The target is ferric enterobactin esterase from Serratia rubidaea: MHILPAARQGAAVSAQSTVAAGTVSRWLQAETAGQPAWWRQIAQRGTPVVEEHDRQQVRFTWLWRDPHGDERRSPIRRVYLDINGVTDHHSTEPSTLQRLAGTDIWHGSFLLPRDWRGSYSLIPVQDAQLPPLFSADRAQCRQQQRTWWISLFPLAIADPLNPYPAASTRIGQPLSLAQGRTPPISAPG

The starting design is a 63-residue minibinder: MSEEMKDLTVKYYRLPLAGGSEQEVQDIYDEFIRRFDEAADLDDDEVADFIFDNIVKLAFEPV

Co-folded model of the target and the binder:
Amino acid sequence: MHILPAARQGAAVSAQSTVAAGTVSRWLQAETAGQPAWWRQIAQRGTPVVEEHDRQQVRFTWLWRDPHGDERRSPIRRVYLDINGVTDHHSTEPSTLQRLAGTDIWHGSFLLPRDWRGSYSLIPVQDAQLPPLFSADRAQCRQQQRTWWISLFPLAIADPLNPYPAASTRIGQPLSLAQGRTPPISAPG
Amino acid sequence: MSEEMKDLTVKYYRLPLAGGSEQEVQDIYDEFIRRFDEAADLDDDEVADFIFDNIVKLAFEPV
Repeated sequence: MHILPAARQGAAVSAQSTVAAGTVSRWLQAETAGQPAWWRQIAQRGTPVVEEHDRQQVRFTWLWRDPHGDERRSPIRRVYLDINGVTDHHSTEPSTLQRLAGTDIWHGSFLLPRDWRGSYSLIPVQDAQLPPLFSADRAQCRQQQRTWWISLFPLAIADPLNPYPAASTRIGQPLSLAQGRTPPISAPG
Repeated sequence: MSEEMKDLTVKYYRLPLAGGSEQEVQDIYDEFIRRFDEAADLDDDEVADFIFDNIVKLAFEPV
């Protein structure tokens, strides 16, 4: 193998993402982060944005623009990041994007192999779709998690700023595609 | 539940892996949801987990 074993759970990937350079993309460090011109640059580059890390890995940073604005105006409480082969549906702490405080930016990063390719979706949710209070009983908690995930799948969206045509699941849910290099100049065509 | 039984369960659900209409695939998905709820109500964790994995394949894995 190959690429980062797709079947390995997100724990190994999460550990890598927490170590890399404070986990913060250079784009998020810009004083202009979240301003319209900054978003135009992000859209031109395409999401997830890819930054060099070392010879084997790159940093993928997913960015979602909250259409409602910052945390004072937006009803969005969480944005789940669901990546085939990287994240899973059994963790008590599912992968989420984080809001950059005071902005309309939701962001999350992983360190992945340079040649990694994969599909993903984003699931922005409001209060009604937050997970229930999970039971302390492990079996009941697991059943609650399964039921909760099933309720989220219809809400999944393709990444609006991803430059590639969306793929589909068997039930017609959209998926975005990511890879470890910047999009080709001719892709937007 | 044995791997053989899991294989037979999938076959009995008649998953339309090739070329089913959107409605036919949605009908199969809805049947998986109903079967999942039944297994969960019976506290049959192994069967519920198996069905959940198939729901994930239909809802989240690329064609």

The site combines a helical stretch of the target, carrying R142, R146, W149, I150 and F153, with loop residues H89, R170, I171 and L175. The binder's third helix makes most of the contacts: D45 and D49 pair with the helical arginines, F52 sits among H89, R146, W149 and I150, and F60 rests near target residues 82 to 84. Its second helix touches I150, R170 and I171.

All structures and outcomes here are computed by a structure prediction model, with no experimental check. Each candidate is made from and compared with the template, meaning the best design so far.

V56H/L58W, in the third helix, underperforms the starting design in silico. H56 keeps valine's contact with target F153 and adds H89, but W58 loses leucine's backbone hydrogen bonds to T169 and I171. The binder shifts, trading some second-helix contacts for first-helix ones. Either mutation could be responsible.

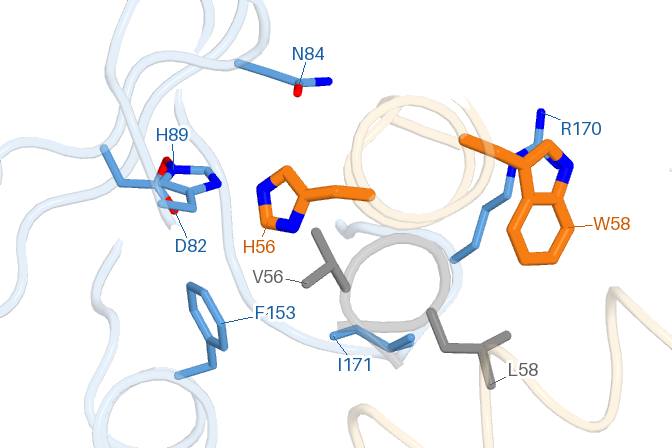
V56H/L58W near target H89, F153, R170 and I171, with old side chains in gray, new ones in orange and target residues in blue. In every panel, a dashed line is a polar contact in that particular model; some don't hold up in repeat predictions, and the text doesn't count them.

With F52L, predicted affinity is far lower. The phenylalanine lay against target H89, R146, W149 and I150, and with leucine the model cannot place the binder reliably. Hydrophobicity alone seems insufficient here, perhaps because a broad, flat ring is needed to span these residues.

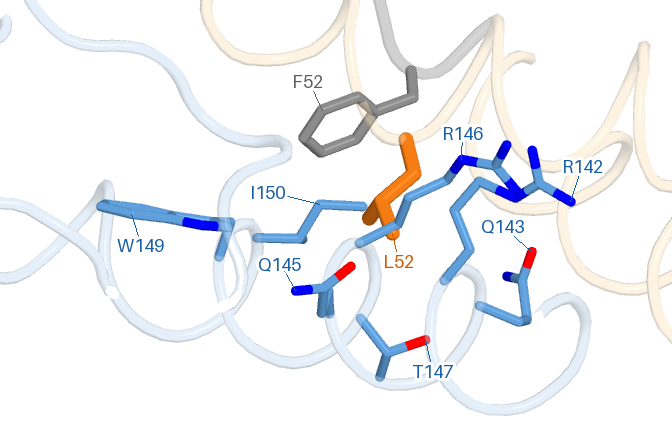
F52L laid onto the template's pose, near target R146, W149 and I150.

L58Y is far inferior by the score. Tyrosine still lies against target R170 and hydrogen bonds to it through the backbone, but the bonds to T169 and I171 disappear as the pose moves. As with tryptophan, a bulky ring may unsettle the backbone's fit to this loop.

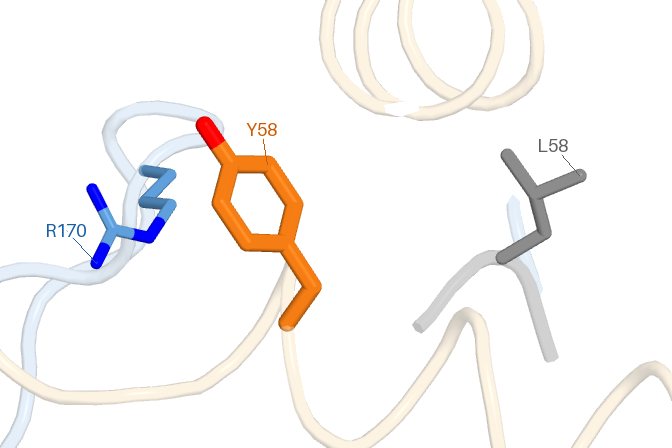
L58Y beside target R170, with the old binder laid onto the new pose.

L58S also underperforms by a wide margin in silico. Serine only grazes target T169 and R170, and the binder repositions, bringing its E3 and D7 to R170. With both larger and smaller replacements faring poorly, leucine's shape and nonpolar surface appear to suit this spot.

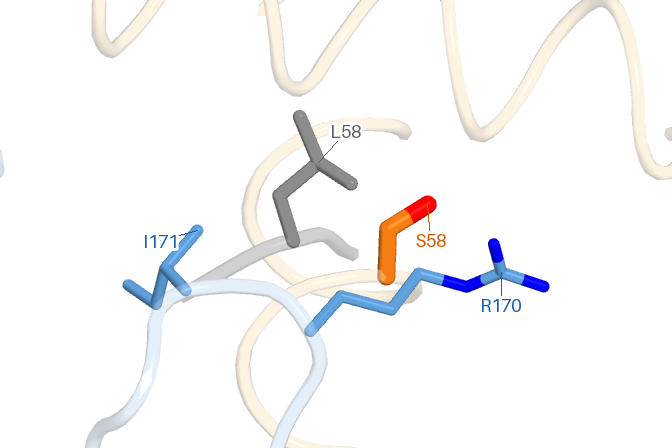
L58S near target R170 and I171.

K57Q leaves predicted affinity about the same. Neither side chain makes lasting contact with the target, which may explain why the charge is dispensable, although binder V25 does lose touch with R170. The template stays.

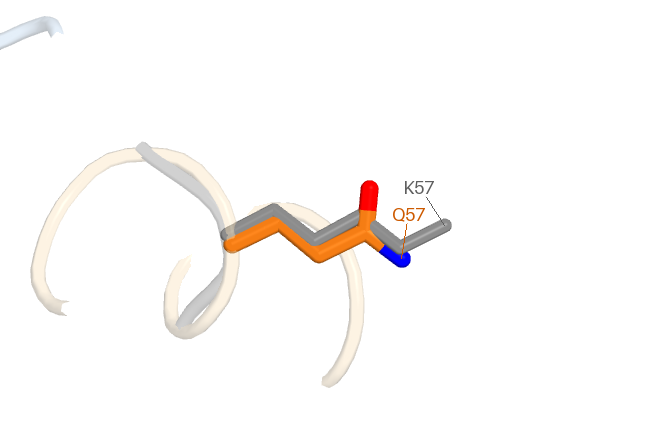
K57Q, with no target residue close enough to draw.

Q26I, in the second helix, gives a far lower predicted affinity. The glutamine only brushed target I171, yet the isoleucine variant has no dependable pose. So faint a contact does not explain the drop.

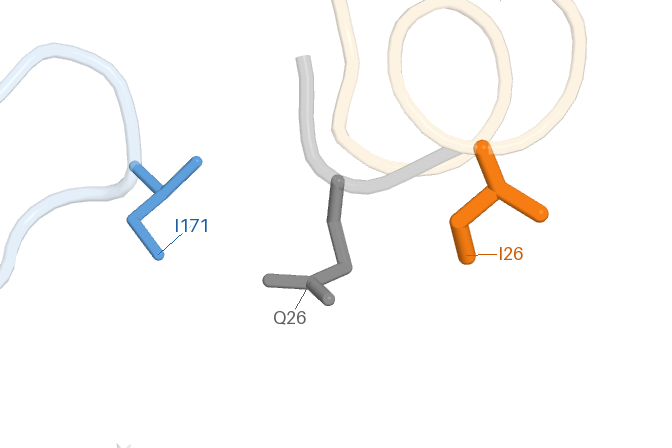
Q26I laid onto the template's pose, beside target I171.

F52Y is inferior by the score. Tyrosine hydrogen bonds to target H89 and stays against R146 and I150, but loses W149. Binder D45 also gives up its salt bridge to R146 and gains a hydrogen bond to Q143. Keeping the ring may limit the damage, though the new polar contacts apparently do not repay the losses.

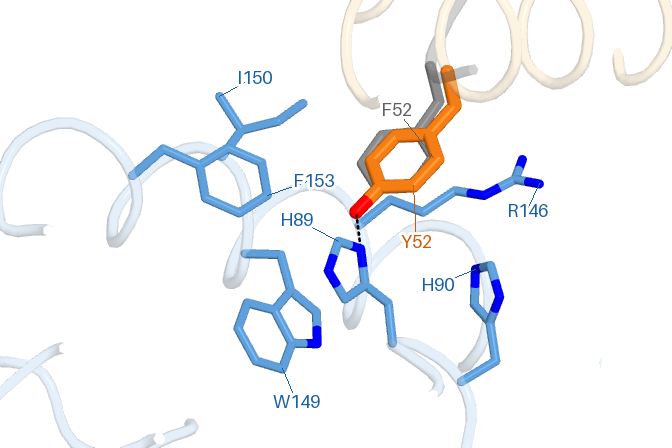
F52Y among target H89, R146, W149 and I150.

Y29F/D45E outperforms the starting design in silico and becomes the template. In the second helix, F29 loses the tyrosine's contact with target I171. In the third, E45 pairs with R146 alone, where aspartate also reached R142. The binder meanwhile shifts: V25, I33 and F36 lose contacts, while the first helix engages R170, including a salt bridge from E3. That rearrangement may supply the gain, even with binder K6 close to the like-charged R170, but neither mutation can be credited alone.

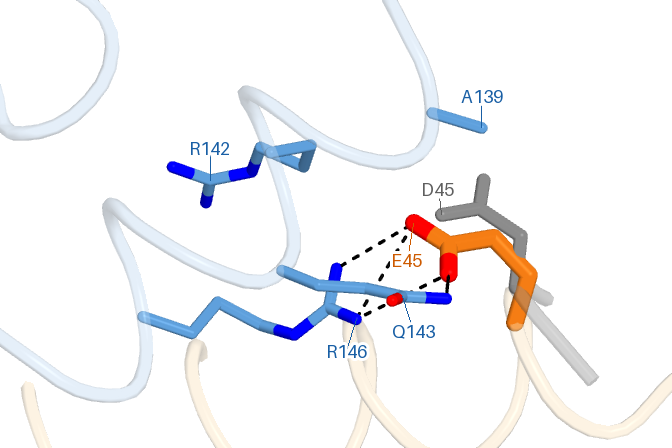
D45E near target R142, Q143 and R146.

V10Y, in the first helix, lowers predicted affinity sharply. Valine rested against target R170, and with tyrosine the model finds no convincing placement. The ring is probably too large for the space between helix and loop.

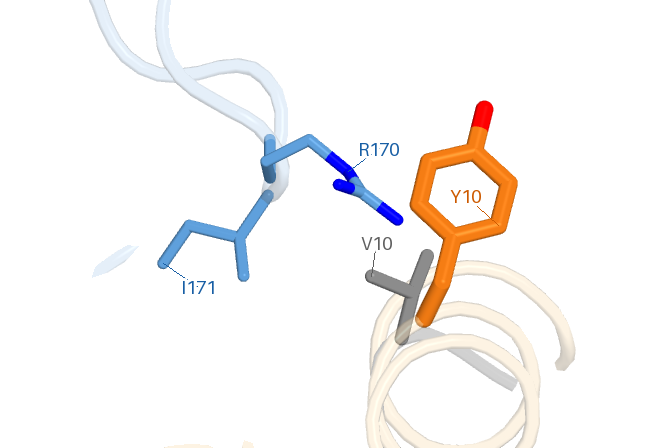
V10Y laid onto the template's pose, near target R170 and I171.

K57R is superior by the score and is carried forward. Both residues are positively charged and neither holds a steady contact with the target, so the contacts offer no explanation.

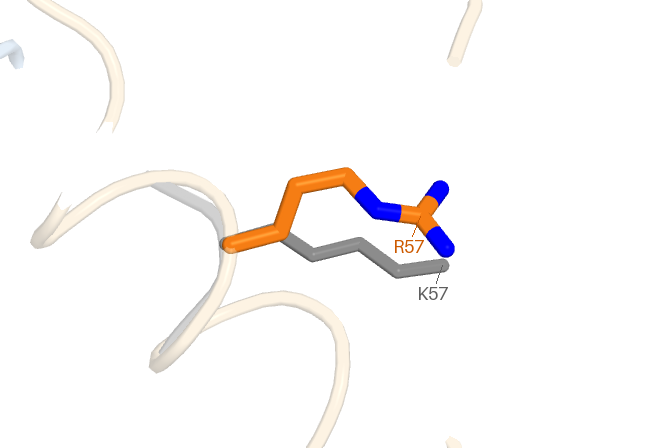
K57R, with no target residue in drawing range.

For D7E, predicted affinity is much lower. The first-helix aspartate formed a salt bridge with target R170, which glutamate hardly reaches despite being longer. Binder A48 also loses contact with R146, and L58 with I171. The pairing seems to depend on geometry as well as charge.

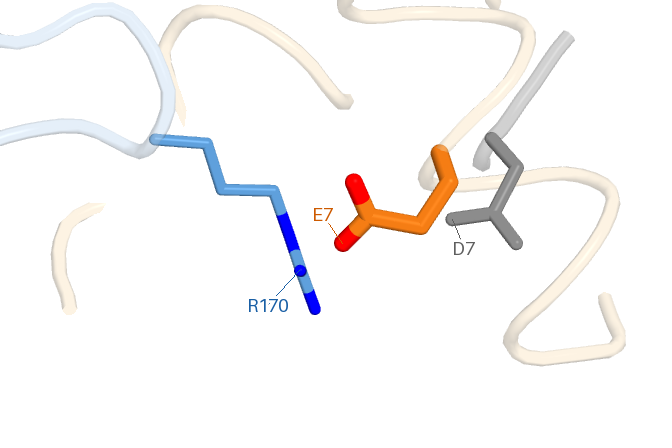
D7E beside target R170, with the old binder laid onto the new pose.

F52Q/D53G underperforms heavily in silico. F52 touched target H89, R146, W149, I150 and F153, while D53 had no stable partner, and the variant cannot be placed with confidence. Losing the ring is a likely cause, but glycine could also weaken the helix.

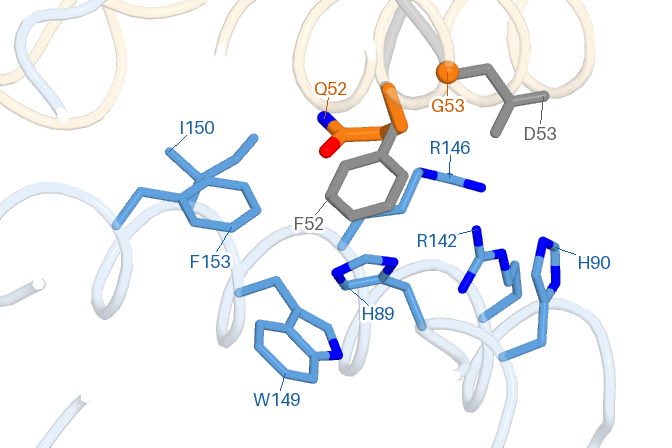
F52Q/D53G laid onto the template's pose, near target H89, R146, W149 and I150.

P16M raises predicted affinity and becomes the template. This first-helix proline scarcely met target I150, whereas methionine settles against it. Neighboring L17 joins in, although binder Y13 loses P154. A flexible, nonpolar side chain plausibly covers the isoleucine better, and removing proline may also steady the helix.

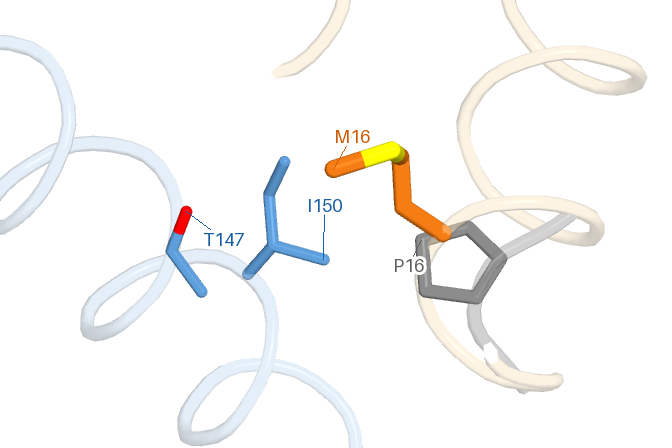
P16M near target T147 and I150.

By the score, F52E/A59H is far inferior. E52 stays against target R146 and I150 but loses H89 and W149, and binder M16 leaves I150. Farther along the third helix, H59 keeps alanine's contact with I171, adds F153 and hydrogen bonds to D82. A charge in place of the ring probably suits this largely nonpolar patch poorly, though the histidine's own effect is unknown.

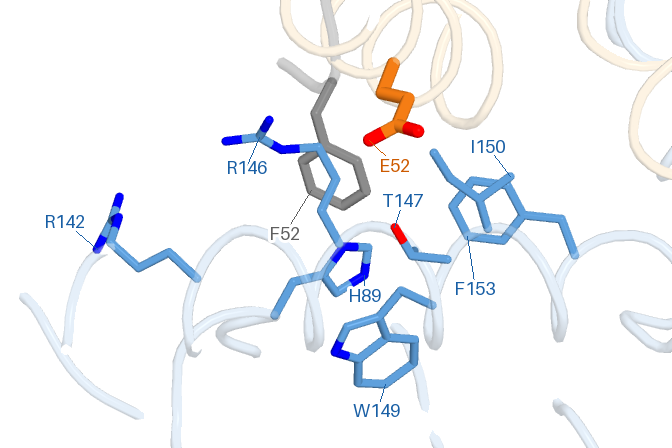
F52E among target H89, R146, W149 and I150.

E45D/R57K, which restores two starting residues, is about level by the score, and the template is kept. D45 lacks glutamate's salt bridge to target R146 and only skims that residue and A139. Position 57 remains out of contact. Unless the effects cancel, neither that bridge nor R57 seems essential in this template.

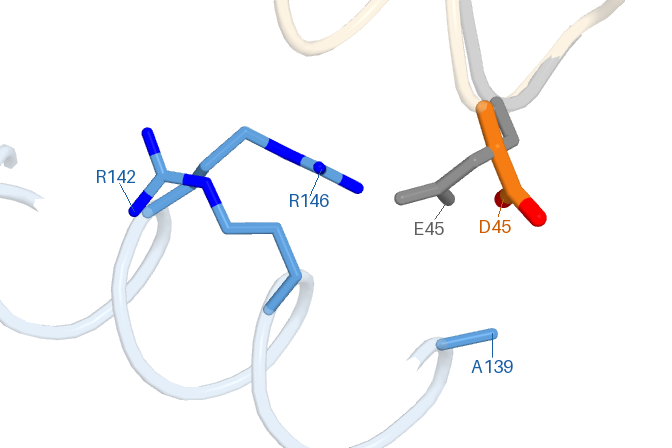
E45D near target A139, R142 and R146.

Y12G/P62M brings a far lower predicted affinity. G12 loses the tyrosine's faint contact with target I150. In the binder's tail, M62 lies against S119, A167, L175 and L177, where proline made only glancing contacts. The pose shifts, however, and binder E3 and K6 leave R170. Glycine may loosen the first helix, or methionine may pull the binder out of place.

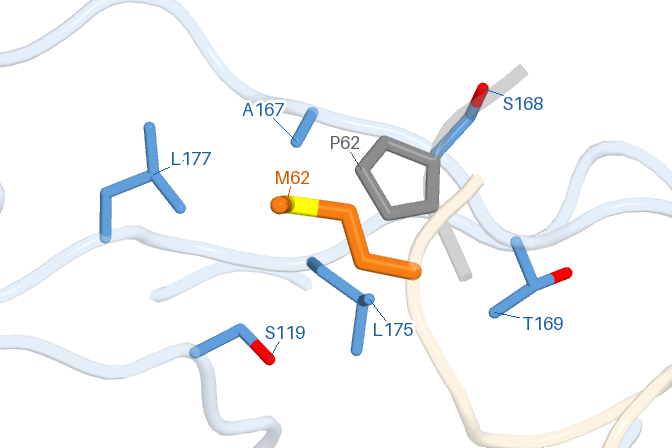
P62M near target S119, A167, L175 and L177.

The best design overall carries P16M/Y29F/D45E/K57R. It is far superior to the start by the score, with a confidently predicted interface: MSEEMKDLTVKYYRLMLAGGSEQEVQDIFDEFIRRFDEAADLDDEEVADFIFDNIVRLAFEPV

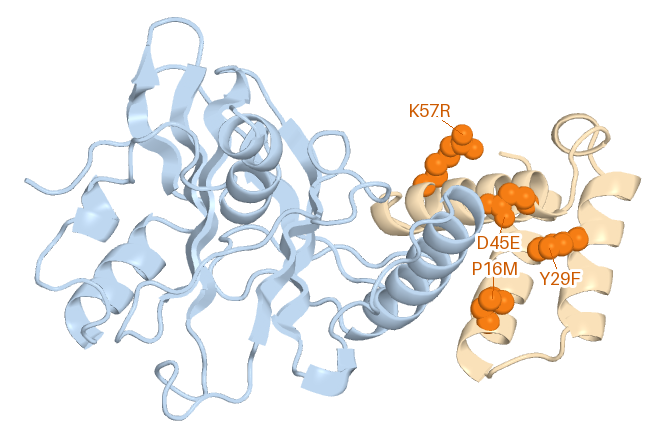
The final complex, with the target in pale blue, the binder in pale orange and side chains that differ from the start as orange spheres.

For this target, the predictions favor phenylalanine at binder position 52, against H89, R146, W149 and I150, and leucine at 58, beside I171. They also favor nonpolar cover for target I150 and F153, supplied here by Y13, M16, L17 and I55. Binder F60 and V63 extend the interface to target residues 82 to 84 and the 168 to 170 loop, though neither was varied.

Around that core, the modelled interface pairs acids with the target's arginines. Binder E3 and D7 meet R170, with aspartate preferred at 7 and a compact valine alongside at 10. D49 meets R142 and R146, while position 45 appears to accept either acid.

The predictions argue against replacing F52, even with tyrosine, and against a bulky ring at 10 or 58, serine at 58 or isoleucine at 26. Glycine in the helices also deserves caution, although it was only tried alongside other mutations.